An asparagine in a short loop, between a strand and a helix, lay at the centre of the site on the target, a PqqD family protein from unclassified Theionarchaea. The binder was a nanobody, numbered here sequentially along its chain. All structures and binding effects were computed, and would need experiments to confirm them.

Target sequence: MIPERREDVICREEEFGAIIFDPEAGRMHKINKTGLFIWNLCDGKTDVDAIAETLAESEEESSAPVKDAVKAFLKDMNERKLIRWH

Starting nanobody: EVQLVESGGGLVQPGGSLRLSCAASGFTFFLFDMSWVRQAPGKGLEWVATIQAFEDATDYVDSVKGRFTISRDNAKKSLYLQMNSLRAEDTAVYYCAKITILFDEIDSRGQGTLVTVSS

Folding the sequences together gives this model.
């Protein structure tokens, strides 16, 4: 499964992470720096395993529990219609 | 299951110090921003401090700046709050809180640890 950001969604980076603005819904979503890291990898070319591996490198953690956290975040983003799956 | 267990509270005189600890389990600790929040008798929940997942960046409510220090140890899956120069108004139950990646609410919090600052 490969996540892709919706092209009309606007992301403004901030000190805490980012604000994502959905112009169709008229809603803003705050994400922390973990969320911004994942969001930037939602390019329609990087699968969930690769995203989790990139995150896990920084802490020498196994990628399996990181993958679960990535999936949970992406499920939330998909339910808010901010990404699509391929 | 997510578990957050706070400890280190107690009775201390004004001007004193305490160090609070929070042991975390059941989630990938290093991915999440973590906070301390507190509830004084008869009051609502007040945010105290947050530490970011990646960069150790910290932020504090104005009333504790320069007196409290939030820190984390990802290897021990632990969150800490060093409280110095304590005042009577710091009396509260202190809670360790896991913050959602979508930054809109506390995901989980522990049972709390009571800090009483009294003569």
């Amino acid at each position: 499964m490969i996540p892709e950001r919706r092209e009309d969604v606007i992301c403004r980076e901030e000190e805490f992470g980012a604000i994502i603005f959905d112009p169709e819904a008229g809603r803003m979503h705050k994400i922390n720096k973990t969320g911004l890291f994942i969001w930037n990898l939602c390019d329609g070319k990087t699968d969930v395993d690769a995203i989790a591996e990139t995150l896990a490198e920084s802490e020498e953690e196994s990628s399996a529990p990181v993958k679960d956290a990535v999936k949970a975040f992406l499920k939330d983003m998909n339910e808010r219609k901010l990404i699509r799956w391929h | 299951e997510v578990q957050l267990v706070e400890s280190g509270g107690g009775l201390v005189q004004p001007g004193g110090s305490l160090r609070l600890s929070c042991a975390a389990s059941g989630f990938t600790f290093f991915l999440f921003d973590m906070s301390w929040v507190r509830q004084a008798p008869g009051k609502g929940l007040e945010w105290v401090a947050t530490i970011q997942a990646f960069e150790d960046a910290t932020d504090y409510v104005d009333s504790v700046k320069g007196r409290f220090t939030i820190s984390r140890d990802n290897a021990k899956k632990s969150l800490y709050l060093q409280m110095n120069s304590l005042r009577a108004e710091d009396t509260a139950v202190y809670y360790c809180a896991k913050i959602t990646i979508l930054f809109d609410e506390i995901d989980s919090r522990g049972q709390g640890t009571l800090v009483t600052v009294s003569s």

That asparagine, target N32, met binder D33 from CDR1 and I101 from CDR3. On one side, CDR3 ran along the target strand at K30 and I31 and reached target R80. On the other, CDR1 and CDR2 covered target K33, T34 and L55, beside the acidic E59 and E61.

Carrying I to T at position 101, the first candidate was predicted to bind far worse than the start. Binder I101 had formed a backbone hydrogen bond with target N32 and rested against T34 and F73. The variant could not be placed reliably, perhaps because a smaller, polar side chain covered that patch poorly.

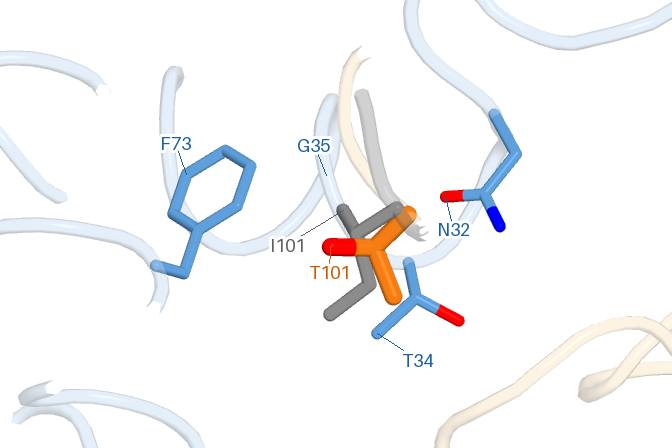
I to T at position 101 near target N32, T34 and F73, with the old side chain gray, the new one orange and target residues blue. Only one of the repeated predictions is pictured each time, with dashes for its possible hydrogen bonds; only those that persist from model to model count as bonds in the text.

Against the target, the candidate with D to Y at position 33 was predicted to perform worse than the start. Binder D33 had touched target N32. The ring may have been too bulky there, but no dependable model of the complex emerged to show it.

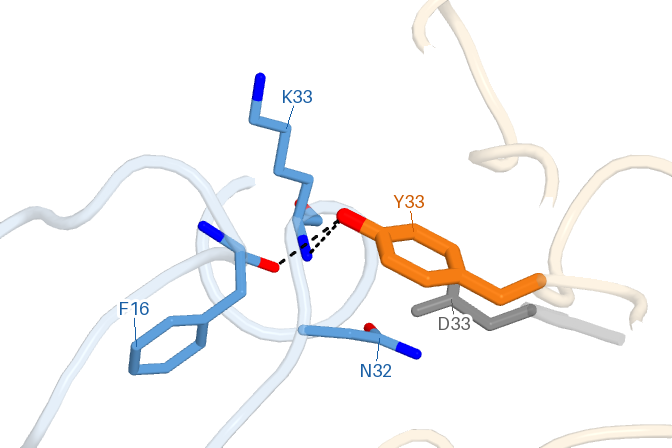
D to Y at position 33, with target F16, N32 and K33.

What I to S at position 101 did to predicted binding was weaken it greatly. The binding geometry became uncertain, and serine, like threonine, presumably lacked the nonpolar surface that isoleucine had offered target T34 and F73.

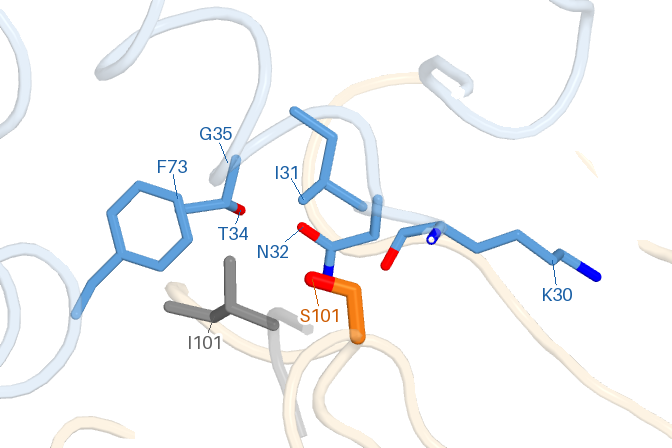
I to S at position 101, laid onto the earlier design's pose, with target N32, T34 and F73.

With F to Y at position 103, in CDR3, the binder was expected to bind far better than the start. The residue kept its backbone hydrogen bond to target K30, shifted its packing from K30 and I31 to H29, and gained hydrogen bonds to H29 and R80. The added hydroxyl apparently suited these polar neighbours, outweighing lost contacts such as that between binder L102 and target M77. This candidate became the running best.

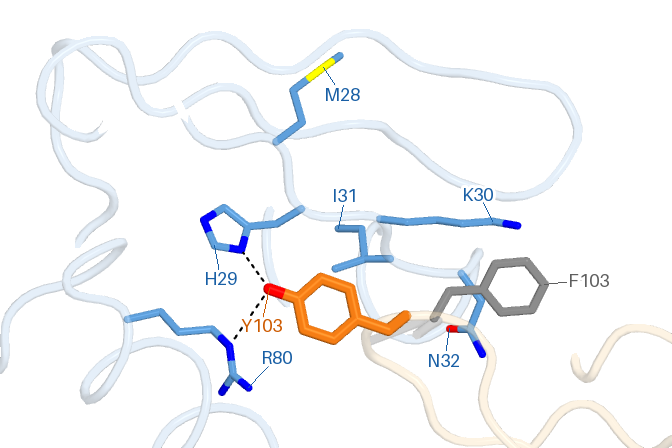
F to Y at position 103, with target H29, K30, I31 and R80.

The variant with E to D at position 55, in CDR2, performed on par with the running best in the predictions. The shorter acid kept the salt bridge to target K33 and lay against it, while binder Q52 lost its contacts with that lysine. Either acid seemed to serve, and E55 stayed.

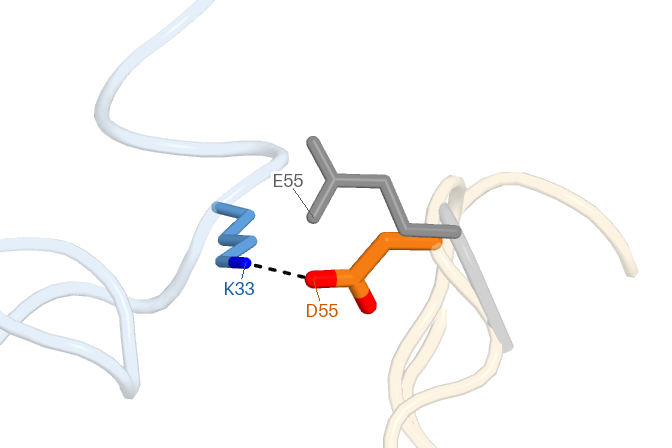
E to D at position 55, beside target K33.

The computed effect of F to K at position 30, in CDR1, was to weaken binding sharply. The phenylalanine had lain against target L55, E59, E61 and V66. Lysine formed a salt bridge with E59 and a hydrogen bond to its backbone, but gave up L55 and V66, and binder T28 and Q52 lost hydrogen bonds. The charge pair apparently could not repay those losses in this setting.

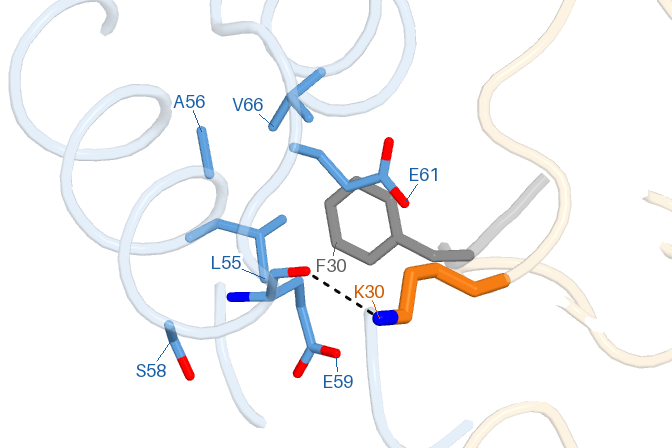
F to K at position 30, with target L55, E59, E61 and V66.

Carrying T to N at position 100 and L to I at position 102, the binder was predicted to bind far worse than the running best. Position 100 only grazed target N32 with either residue, while position 102 moved from target R80 to F73 and D76. These CDR3 contacts did not explain so large a loss, and neither swap could be blamed alone.

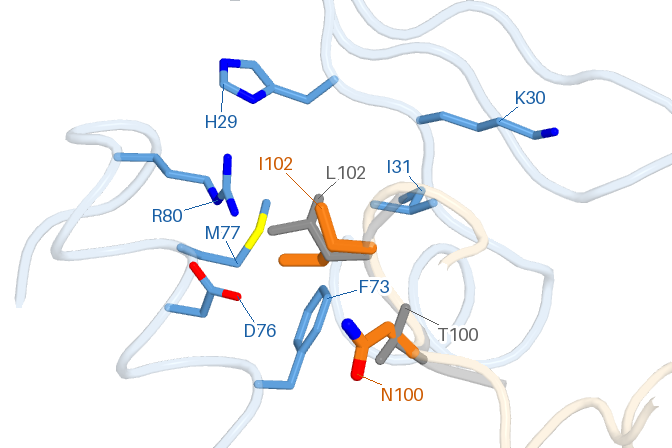
T to N at position 100 and L to I at position 102, with target F73, D76 and R80.

Against the target, the candidate with F to Y at position 54 was modelled as far worse than the running best. This CDR2 phenylalanine had touched target K33, T34 and L55, whereas tyrosine kept only K33, and binder L31 lost touch with target V66. The hydroxyl probably fitted poorly on this partly nonpolar surface.

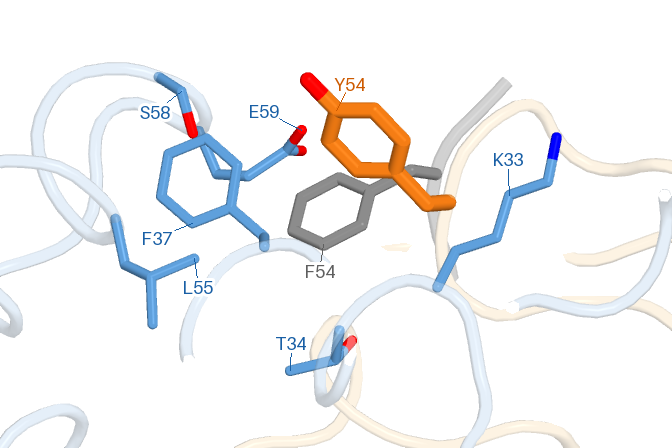
F to Y at position 54, with target K33, T34 and L55.

What Y to W at position 103 did was weaken predicted binding severely. Tryptophan lay against target H29 and K30 and preserved the backbone pairing, but lost the hydrogen bonds to H29 and R80. A larger ring seemed no substitute for well-placed polar atoms.

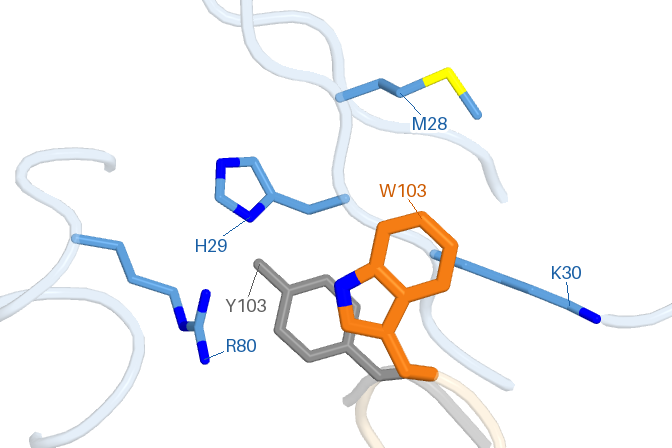
Y to W at position 103, with target H29, K30 and R80.

With both F to K at position 30 and F to L at position 54, the binder was expected to bind better than the running best. The lysine again paired with target E59, while the leucine kept target K33 and T34 and exchanged L55 for E59. Since the lysine alone had fared badly, leucine appeared to make the difference, perhaps by accommodating the charge pair better than a rigid ring could. Leucine was never tried alone, and both swaps were carried forward.

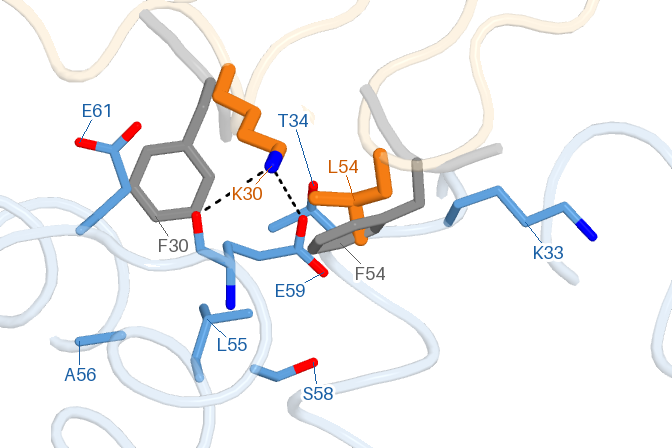
F to K at position 30 and F to L at position 54, with target K33, T34, L55 and E59.

The variant with D to L at position 33 was predicted to perform far worse than the running best. Aspartate had sat against target N32, and with leucine no trustworthy placement was found. Together with the tyrosine result, this suggested that the asparagine needed a small, polar neighbour.

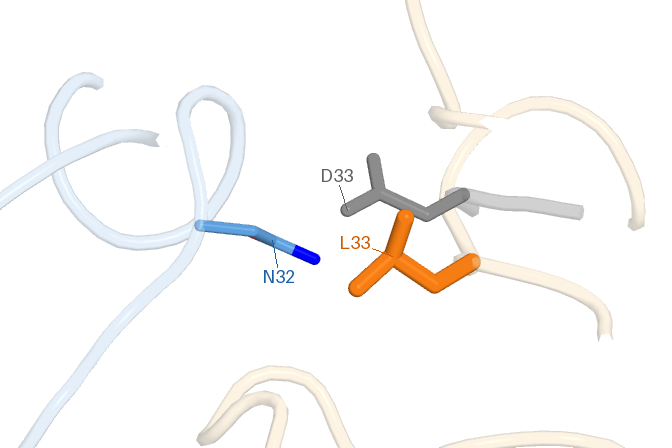
D to L at position 33, beside target N32.

The modelled effect of I to Q at position 101 was much weaker binding. The complex was too uncertain to show what replaced the contacts with target N32, T34 and F73. Glutamine is longer than serine or threonine, so polarity seemed a likelier common fault than small size.

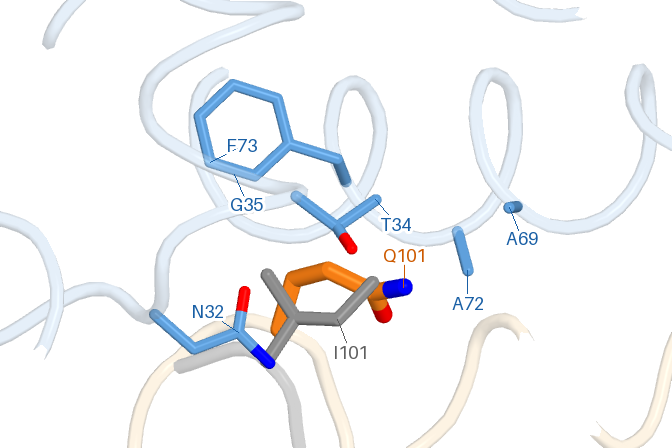
I to Q at position 101, with target N32, T34 and F73.

Carrying T to E at position 28 and E to D at position 55, the binder was predicted to bind far worse than the running best. In CDR1, glutamate lost the threonine's hydrogen bond to the backbone of target P65 and brought a negative charge close to target E61. Binder D55 kept its salt bridge to target K33, but binder Y103 parted from target H29. Because the swap at 55 had been neutral earlier, repulsion at 28 was the more plausible cause.

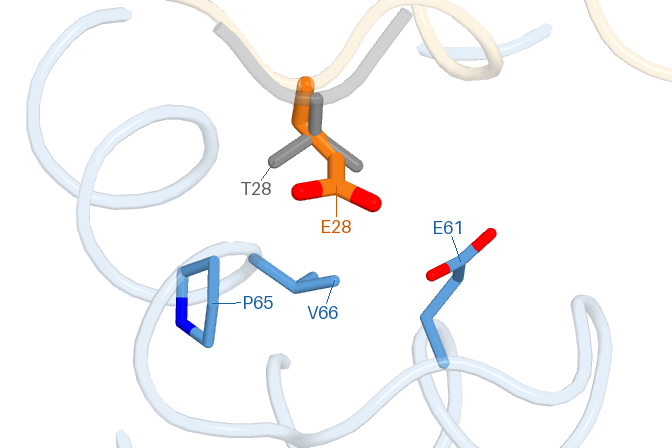
T to E at position 28, with target E61, P65 and V66.

Against the target, the candidate combining T to E at position 28 with I to S at position 101 performed far worse than the running best in the calculations. It could not be positioned with confidence, leaving the fate of the contacts around target P65 and N32 unknown. The serine had been very damaging alone, so little could be learned about the glutamate.

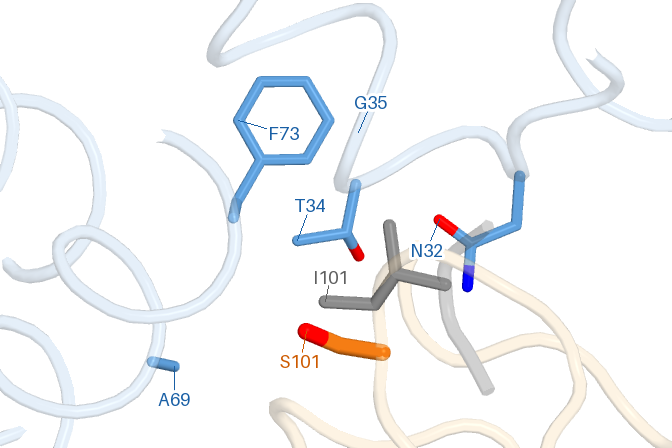
I to S at position 101, with target N32, T34, A69 and F73.

What Y to H at position 103 did to predicted binding was leave it about as it was. Histidine kept the hydrogen bond to target H29 and the backbone pairing with target K30, and still touched R80 without hydrogen bonding to it. The bond to H29, which phenylalanine and tryptophan both lacked, therefore seemed the more important one. Y103 was retained.

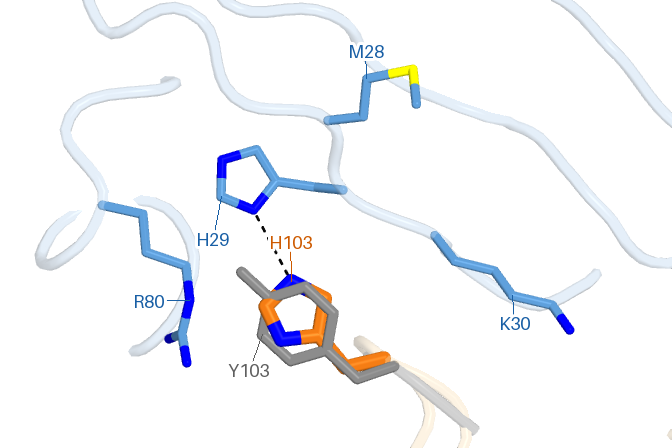
Y to H at position 103, with target H29, K30 and R80.

With D to L at position 104, in CDR3, the binder was expected to bind better than the running best. Aspartate had formed a salt bridge with target K30, whereas leucine nestled against target F16, K30, I31 and N32. Binder D33 also gained a hydrogen bond to target N32. Broader packing apparently outweighed the lost charge pair, and the swap was kept.

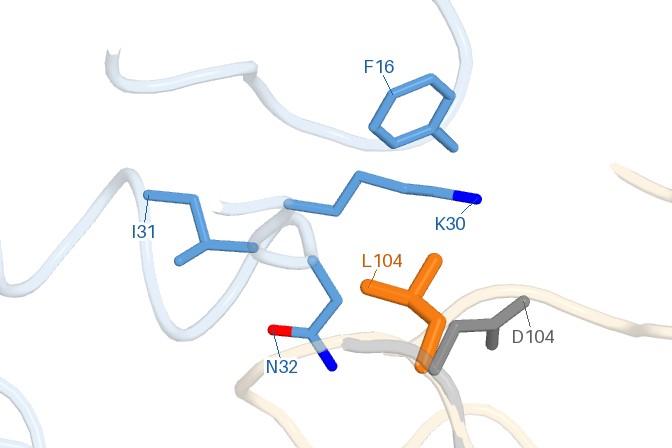
D to L at position 104, with target F16, K30, I31 and N32.

That candidate was the best overall, differing from the start by binder K30, L54, Y103 and L104. Its interface was modelled with confidence, and it was predicted to bind far better than the starting nanobody.

Final sequence: EVQLVESGGGLVQPGGSLRLSCAASGFTFKLFDMSWVRQAPGKGLEWVATIQALEDATDYVDSVKGRFTISRDNAKKSLYLQMNSLRAEDTAVYYCAKITILYLEIDSRGQGTLVTVSS

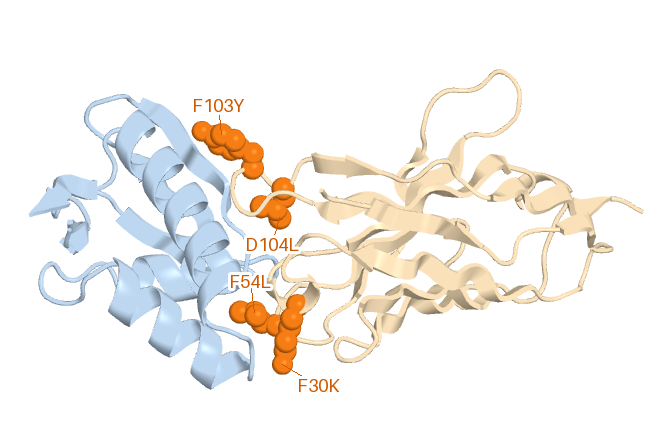
The whole final complex, with the target pale blue, the binder pale orange and the side chains that differ from the start as orange spheres.

The predictions favoured a binder whose CDR3 paired its backbone with target K30 and N32. That loop did best with nonpolar isoleucine at 101 against target F73, tyrosine or histidine at 103 to hydrogen bond with target H29, and leucine at 104 near target F16. Elsewhere they favoured aspartate at 33 beside target N32, either acid at 55 facing target K33, and lysine at 30 for target E59, though only alongside leucine at 54. They argued against polar residues at 101, bulky or nonpolar ones at 33, tyrosine at 54, tryptophan at 103, asparagine at 100 combined with isoleucine at 102, and probably an acid at 28 next to target E61.